# Editing a minibinder against a bacterial YigZ family protein

How do you grip a surface with so few side chains to hold? This site on a bacterial YigZ family protein is rich in glycine and proline, so a binder must fit against exposed backbone and small nonpolar patches, with charged arginines and lysines close by.

The target sequence: MEKEKYITVTKNTEIEIEKIKGSRFIGRLYGIKDRDEAESDLEKIRKMFHDATHNCFAYTAGLGENVYTRSSDDGEPSGTAGRPMLSVLEGSGLSNVLLVVTRYYGGTNLGPGGLIKAYTEAAKEVIEAAEKVTVEIRENVKFSYNYDQTSMVMNLLSKYEGEIISESYTDRPEAVVSINRGFTDNFIKEIIDRSSGTIEVKLC

The starting binder, a 74-residue minibinder: QNLTEEEKKRVIREFFDEEMDLEEVIQLARDLGFTDEEIIEIFMEHFKENHPDESEADYEFVEALIREIVEEMQ

Modelled complex:
């Protein structure tokens, strides 16, 4: 039974790399919670930097087998910006992040290799500069129990480091609990066993 | 007209200096009779000539990227 974690950023980071043949490249890295936030942030970025020649991006949202990724060349030649940036991001070990590289064209073409290098460099530099944070992967579970089971429930919560998010006190106590995803299956199995099947647990 | 192998390589390298879609340049190279491995080799030789200070790890990254694009164009 092992804690599950991922690495992300919570502060926005911006790095302008050295000009390349007169073109400016500004890397920006943002934390996101999901795909909807990434897309909302991209709309804001397009408006904010509408004067840029290109606002290329890549993002990864979600964890494990549920990961969603997207990238865009935003008018650069296909394959020269978004895909290189996504490859850098996928190799970075970061989850739940949006990477944007803004280009202001400087009057000299770089060619596909030069573009790949420029977007890769901007991506790597902003990622290296960013403050990384480790986040526990937690799930919420909901269950009801009898008042005479309270001691057993609290002991199991302590054992599995469960955190009560909300409670309601009707004729039966009901709790929503946050548990590290690496512990959830064992918690569910044990609370069912110790309650002789009288407690039903829902993932929420 | 009939181009030598070196003339064909020079044409492809000139396209690698343009801001053209990579898929378009790869297709032009295929039309000139280059194999996919030859195309990757020509691209990487051109990249190394223009970016000699990159690390070996960076060359491997770029090669993997171009190979992935070439393989997707089946």
């Amino acid at each position: 039974m092992e804690k599950e974690k991922y690495i992300t950023v919570t502060k926005n980071t911006e790095i302008e790399i050295e000009k390349i043949k007169g073109s400016r490249f500004i890397g920006r890295l943002y934390g996101i919670k999901d795909r909807d936030e990434a897309e909302s942030d991209l709309e804001k970025i397009r408006k904010m930097f509408h004067d840029a020649t290109h606002n290329c991006f890549a993002y990864t949202a979600g964890l494990g087998e549920n990961v969603y990724t997207r990238s865009s060349d935003d008018g650069e030649p296909s394959g020269t910006a978004g895909r290189p940036m996504l490859s850098v991001l996928e190799g970075s070990g970061l989850s739940n992040v949006l990477l944007v590289v803004t280009r202001y064209y400087g009057g000299t073409n770089l060619g596909p290799g030069g573009l790949i290098k420029a977007y890769t460099e901007a991506a790597k530099e902003v990622i290296e500069a960013a403050e990384k944070v480790t986040v526990e992967i937690r799930e919420n579970v909901k269950f009801s129990y009898n008042y005479d089971q309270t001691s057993m429930v609290m002991n199991l919560l302590s054992k599995y480091e469960g955190e009560i998010i909300s409670e309601s006190y009707t004729d039966r106590p009901e709790a929503v609990v946050s548990i590290n995803r690496g512990f959830t299956d064992n918690f569910i199995k044990e609370i069912i066993d110790r309650s002789s099947g009288t407690i039903e647990v829902k993932l929420c | 007209q009939n181009l030598t192998e070196e003339e064909k390589k020079r044409v492809i390298r000139e396209f690698f200096d343009e801001e053209m879609d990579l898929e378009e340049v790869i297709q032009l190279a295929r039309d000139l009779g280059f194999t996919d491995e030859e195309i990757i080799e020509i691209f990487m030789e051109h990249f190394k000539e223009n970016h000699p200070d990159e690390s070996e790890a960076d060359y491997e990254f770029v090669e993997a990227l171009i190979r992935e694009i070439v393989e997707e164009m089946q």

Every structure here is computed, and each change in binding is a model's judgment of the interface, not a measurement.

## Glutamate 41 to glutamine

Does a charge outside the interface matter? The binder's Glu41, in helix 3, has no lasting target contact.

Prediction: The variant is a comparable predicted binder, and the edit is not kept. Gln41 also stays clear of the target.

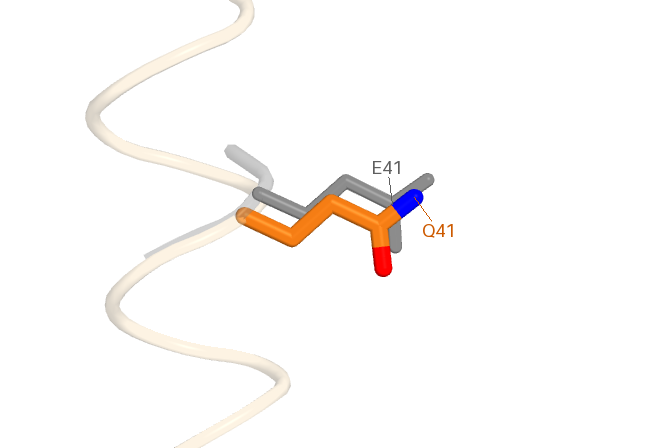
Glutamate 41 to glutamine, old side chain gray and new orange; target residues, blue in these close-ups, are too distant to appear. These views use one predicted model apiece and draw its polar contacts as dashes; only those that persist from model to model count as bonds in the text.

## Phenylalanine 43 to leucine

What does a smaller hydrophobe do in helix 3? The binder's Phe43 grazes the target's Pro112, Gly113 and Ile116.

Prediction: This is a poorer predicted binder. Leu43 loses those contacts, and although the binder's Phe16 settles against Pro112, its Leu22 stops packing with the target's Gly79, Thr80 and Pro112. The ring may help seat its neighbors.

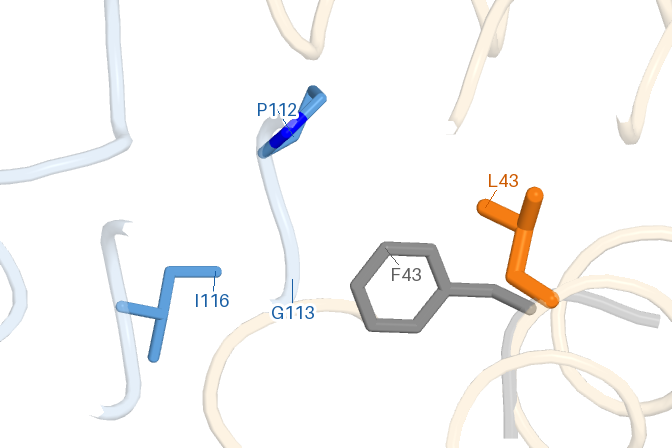
Phenylalanine 43 to leucine, beside the target's Pro112, Gly113 and Ile116.

## Glutamate 19 to phenylalanine, valine 62 to alanine, glutamate 68 to aspartate

How does an aromatic loop residue fare alongside two shorter side chains? The binder's Glu19 forms a salt bridge with the target's Arg103, hydrogen-bonds to the Leu110 backbone and lies against Pro77, Asn109 and Leu115, near the like-charged Glu76. In binder helix 4, Val62 brushes the target's Ile116 and Glu68 its Arg83.

Prediction: The result is a poorer predicted binder. Phe19 only skims the target's Pro112, Ala62 loses contact, and Asp68 still brushes Arg83. The emptied polar site is a plausible cause, though no edit is isolated.

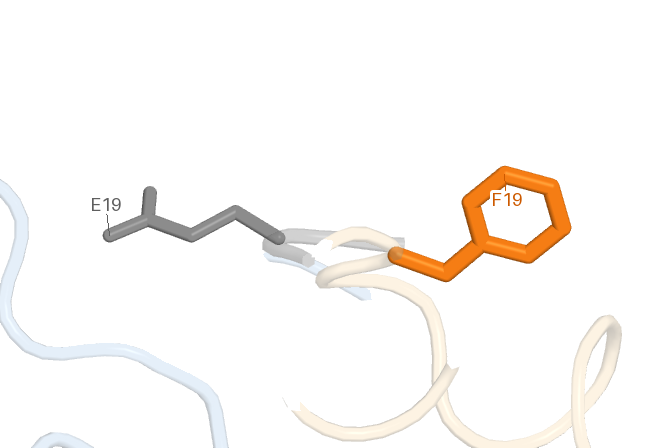
Glutamate 19 to phenylalanine, with the old binder laid onto the new pose and no target residue near enough to draw.

## Aspartate 17 to lysine, phenylalanine 43 to valine, glutamate 68 to glutamine

What happens when three light contacts change together? The binder's Asp17, in helix 1, grazes the target's Gly111, Phe43 the patch around Pro112, and Glu68 Arg83.

Prediction: They give a poorer predicted binder. The model cannot place it reliably, so its contacts offer no explanation.

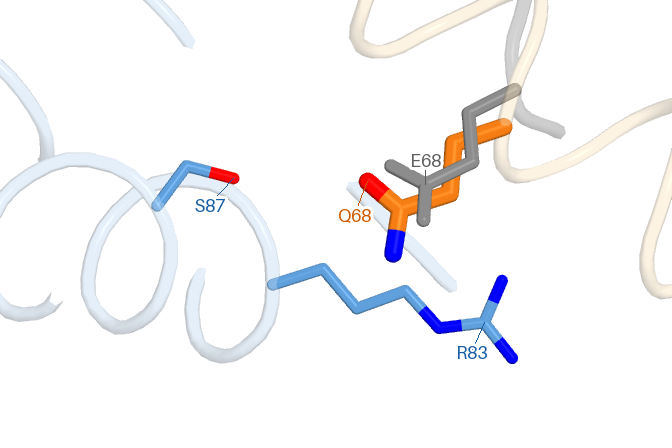
Glutamate 68 to glutamine, with the target's Arg83 and Ser87.

## Phenylalanine 16 to leucine, leucine 22 to phenylalanine, glutamate 72 to glutamine

What follows from moving a ring and neutralizing an acid? The binder's Phe16 skims the target's Gly111 and Pro112. Leu22, in binder helix 2, shares a backbone hydrogen bond with the target's Ser78 and rests against Gly79, Thr80 and Pro112. The binder's Glu72 pairs with the target's Arg83.

Prediction: This variant is a poorer predicted binder. Leu16 keeps its light contacts, but Phe22 retains only Pro112. The Arg83 salt bridge disappears, as does packing there by the binder's Ile69. These losses may outweigh new packing between the binder's Phe43 and the target's Gly113.

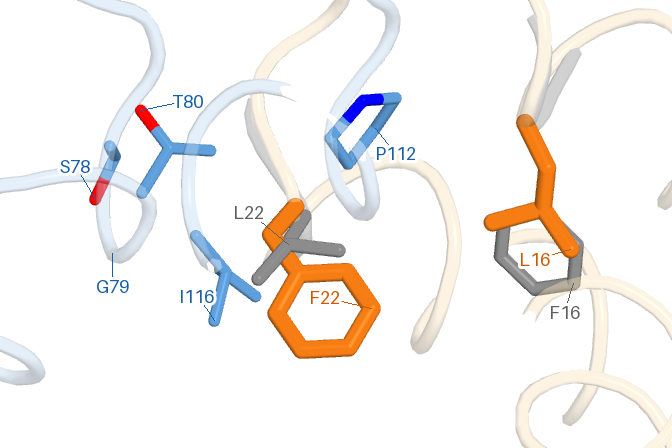
Leucine 22 to phenylalanine and phenylalanine 16 to leucine, near the target's Ser78, Gly79, Thr80 and Pro112.

## Glutamate 19 to asparagine

How much does this loop's charge count? The binder's Glu19 sits between the target's oppositely charged Arg103 and Glu76.

Prediction: The variant is neither a better nor a poorer predicted binder, and Glu19 stays. Asn19 lies against the target's Pro77 and Asn109 without the salt bridge or backbone hydrogen bond. Relief from Glu76 repulsion may offset those losses.

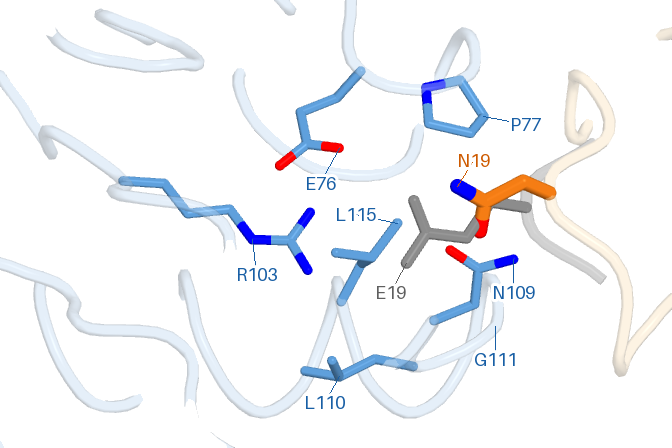
Glutamate 19 to asparagine, among the target's Glu76, Pro77, Arg103 and Asn109.

## Glutamate 19 to arginine, aspartate 58 to glutamate, glutamate 72 to valine

How do three edits to salt bridges combine? The binder's Glu19, Asp58 and Glu72 pair with the target's Arg103, Lys124 and Arg83, respectively.

Prediction: Together they make a poorer predicted binder. Glu58 keeps its bridge, but Arg19 puts positive charge beside Arg103. Val72 loses contact, and the binder's Ile69 again stops packing with Arg83. Either disruption could be responsible.

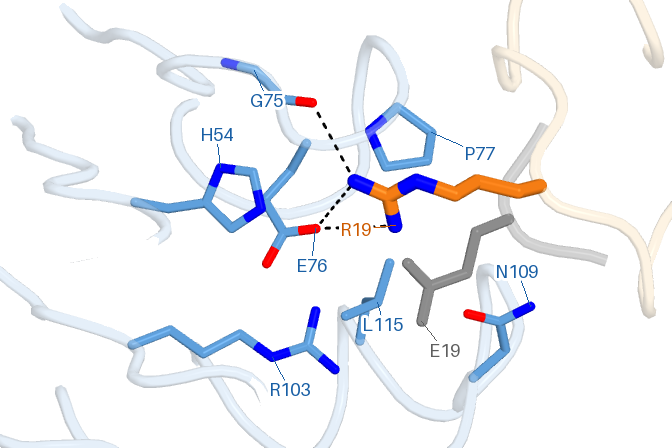
Glutamate 19 to arginine, near the target's Glu76, Pro77 and Arg103.

## Phenylalanine 61 to tyrosine

What does a hydroxyl do on helix 4? The binder's Phe61 rests against the target's Ser87, Val88 and Thr120.

Prediction: Tyrosine yields a poorer predicted binder. Tyr61 hydrogen-bonds to the target's Thr120 and Pro84 backbone but gives up Val88, while the binder's Leu22 loses the target's Gly79. The new bonds may not repay the cost of shedding water and disturbing the packing.

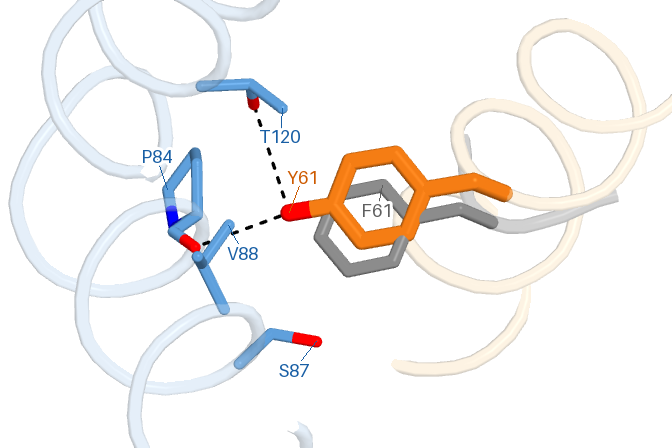
Phenylalanine 61 to tyrosine, with the target's Pro84, Ser87, Val88 and Thr120.

## Histidine 51 to tyrosine

How does a larger ring suit the loop after helix 3? The binder's His51 leans against the target's Lys117.

Prediction: This is a better predicted binder and becomes the running best. Tyr51 keeps Lys117 and also covers the target's Gly114. Glycine leaves backbone exposed, which probably suits a broad, flat ring.

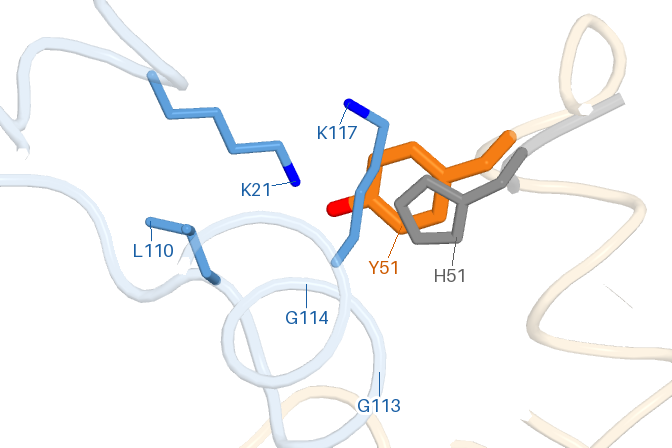
Histidine 51 to tyrosine, near the target's Gly114 and Lys117.

## Asparagine 2 to glutamate

Does an acid near the N-terminus register? The binder's Asn2 has no persistent target contact.

Prediction: The variant is about as good a predicted binder as the running best and is set aside. Glu2 finds no partner either.

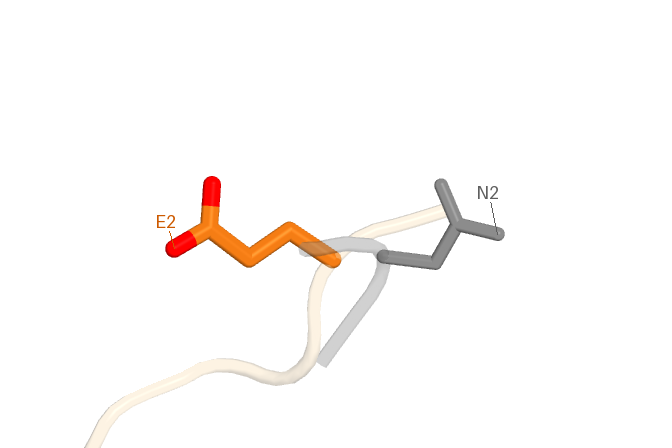
Asparagine 2 to glutamate, with no target residue close enough to draw.

## Isoleucine 66 to tryptophan

What does extra bulk do on helix 4? The binder's Ile66 lightly touches the target's Ile116.

Prediction: A poorer predicted binder results. Trp66 still only grazes Ile116, while the binder's Leu65 stops packing with the target's Arg83 and Ile116. The large ring may nudge the helix out of position.

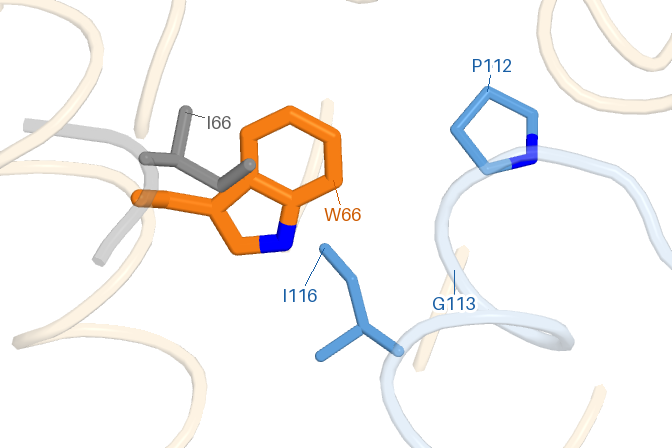
Isoleucine 66 to tryptophan, beside the target's Pro112, Gly113 and Ile116.

## Leucine 65 to isoleucine

Does shape matter when size stays fixed? The binder's Leu65 nestles against the target's Arg83, Pro84 and Ile116.

Prediction: Isoleucine makes a better predicted binder, the new running best. Ile65 keeps the same partners. Elsewhere, the binder's Tyr51 hydrogen-bonds to the target's Leu110 backbone, Phe61 reaches Pro84, and Ile69 meets Gly79. The shifted branch seems to let the whole interface settle.

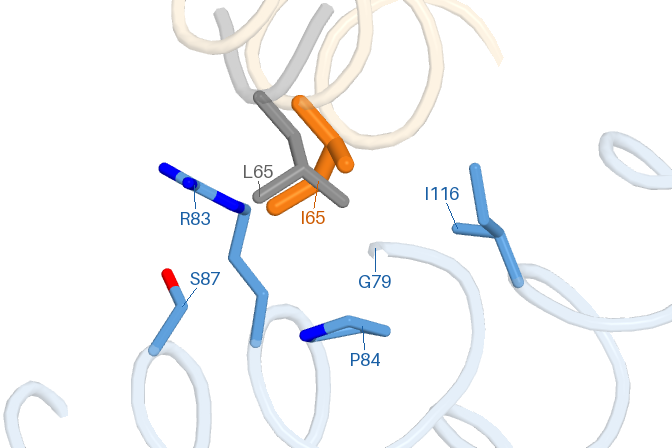
Leucine 65 to isoleucine, among the target's Arg83, Pro84 and Ile116.

## Aspartate 17 to serine, glutamate 18 to leucine, phenylalanine 43 to leucine

What comes of replacing two acids and a ring? The binder's Asp17 and Glu18 skim the target's Asn109 and Gly111, with Glu18 also grazing Pro112. The binder's Phe43 now sits firmly against the target's Pro112 and Gly113.

Prediction: The variant is a far poorer predicted binder. Ser17 and Leu18 make only glancing contacts, and Leu43 disengages as the binder's Phe16 again moves against Pro112. Leu43 was unfavorable alone, so it probably contributes, though losing the acids may matter too.

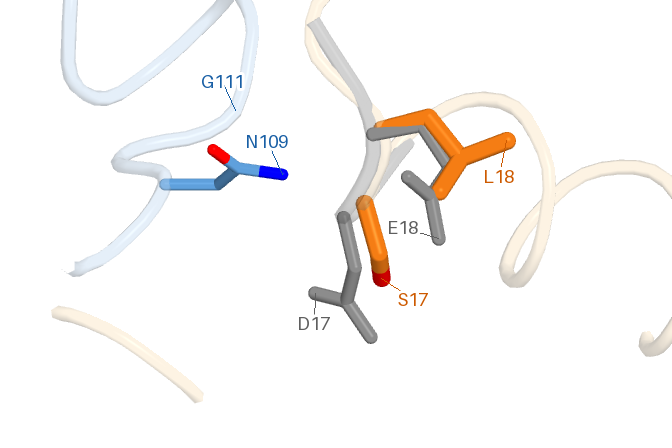
Glutamate 18 to leucine and aspartate 17 to serine, near the target's Asn109 and Gly111.

## Phenylalanine 16 to methionine, methionine 20 to threonine, leucine 22 to valine

How do smaller side chains fit the target's loops? The binder's Phe16 brushes the target's Gly111 and Pro112, and Met20 brushes Pro77. The binder's Leu22 bonds to the target's Ser78 backbone and touches Thr80 and Pro112.

Prediction: This better predicted binder takes over as the running best, with all three edits. Met16 lies against Pro112, Thr20 grazes Pro77, Thr80 and Pro112, and Val22 keeps the backbone bond while meeting the target's Gly79, which the binder's Ile69 leaves. The binder's Glu18 hydrogen-bonds to the target's Asn109, Asp21 meets Pro77, and Val62 meets Ile116. Less bulk may allow a closer fit, but no single edit can be credited.

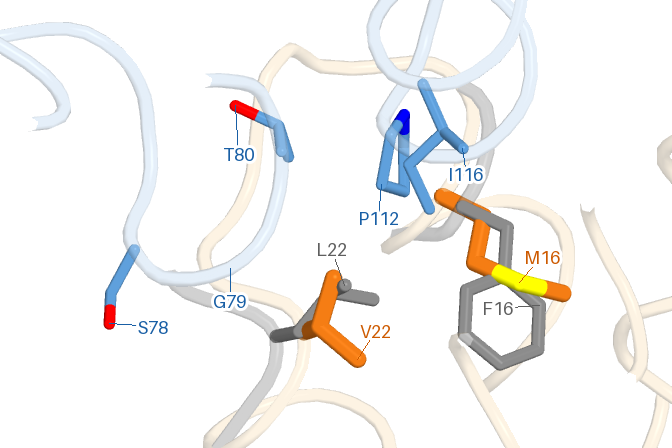
Leucine 22 to valine and phenylalanine 16 to methionine, with the target's Ser78, Gly79 and Pro112.

## Valine 25 to leucine

What does one more carbon do in helix 2? The binder's Val25 just reaches the target's Pro112.

Prediction: The variant is a similar predicted binder and is not carried forward. Leu25 still only grazes Pro112, and the binder's Met16 loses its packing there with little apparent effect.

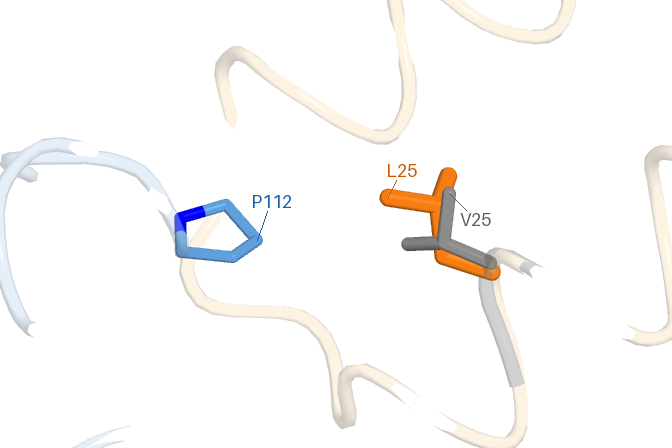
Valine 25 to leucine, beside the target's Pro112.

## The final design

The overall best carries Met16, Thr20, Val22, Tyr51 and Ile65. It is a far better predicted binder than the start, with a confidently modelled interface.

Its sequence: QNLTEEEKKRVIREFMDEETDVEEVIQLARDLGFTDEEIIEIFMEHFKENYPDESEADYEFVEAIIREIVEEMQ

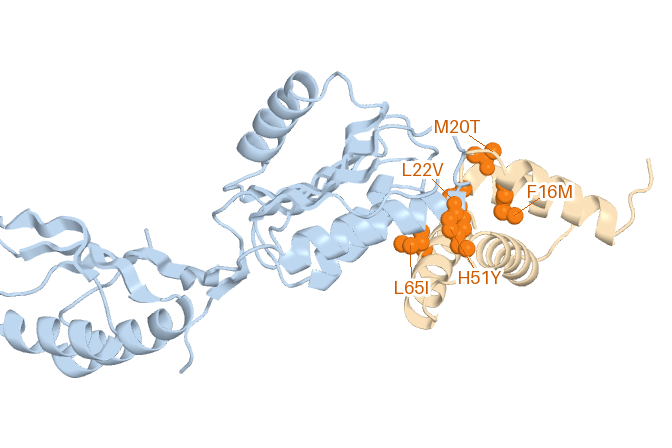
The final complex, target pale blue and binder pale orange, with side chains that differ from the start as orange spheres.

## What this target wants

The predictions favor rings at binder positions 43 and 51: phenylalanine over the target's Pro112 and Gly113, and tyrosine over its Gly114 and Lys117. Along binder helix 4, they favor Phe61 and Ile65 against the target's Pro84, Val88 and Ile116. Near the target's Ser78 and Pro112, the binder's Met16, Thr20 and Val22 are favored as a group, preserving the backbone bond to Ser78.

Polar contacts complete the modelled interface. The binder's Glu54 pairs with the target's Lys117, and Glu68 and Glu72 with Arg83, though these acids were never edited alone. Binder position 19 accepts glutamate or asparagine.

The predictions disfavor leucine at binder position 43, a hydroxyl on Phe61 and tryptophan at 66. More tentatively, since these came in combinations, avoid phenylalanine or arginine at 19, a ring at 22 and removing the acid at 72.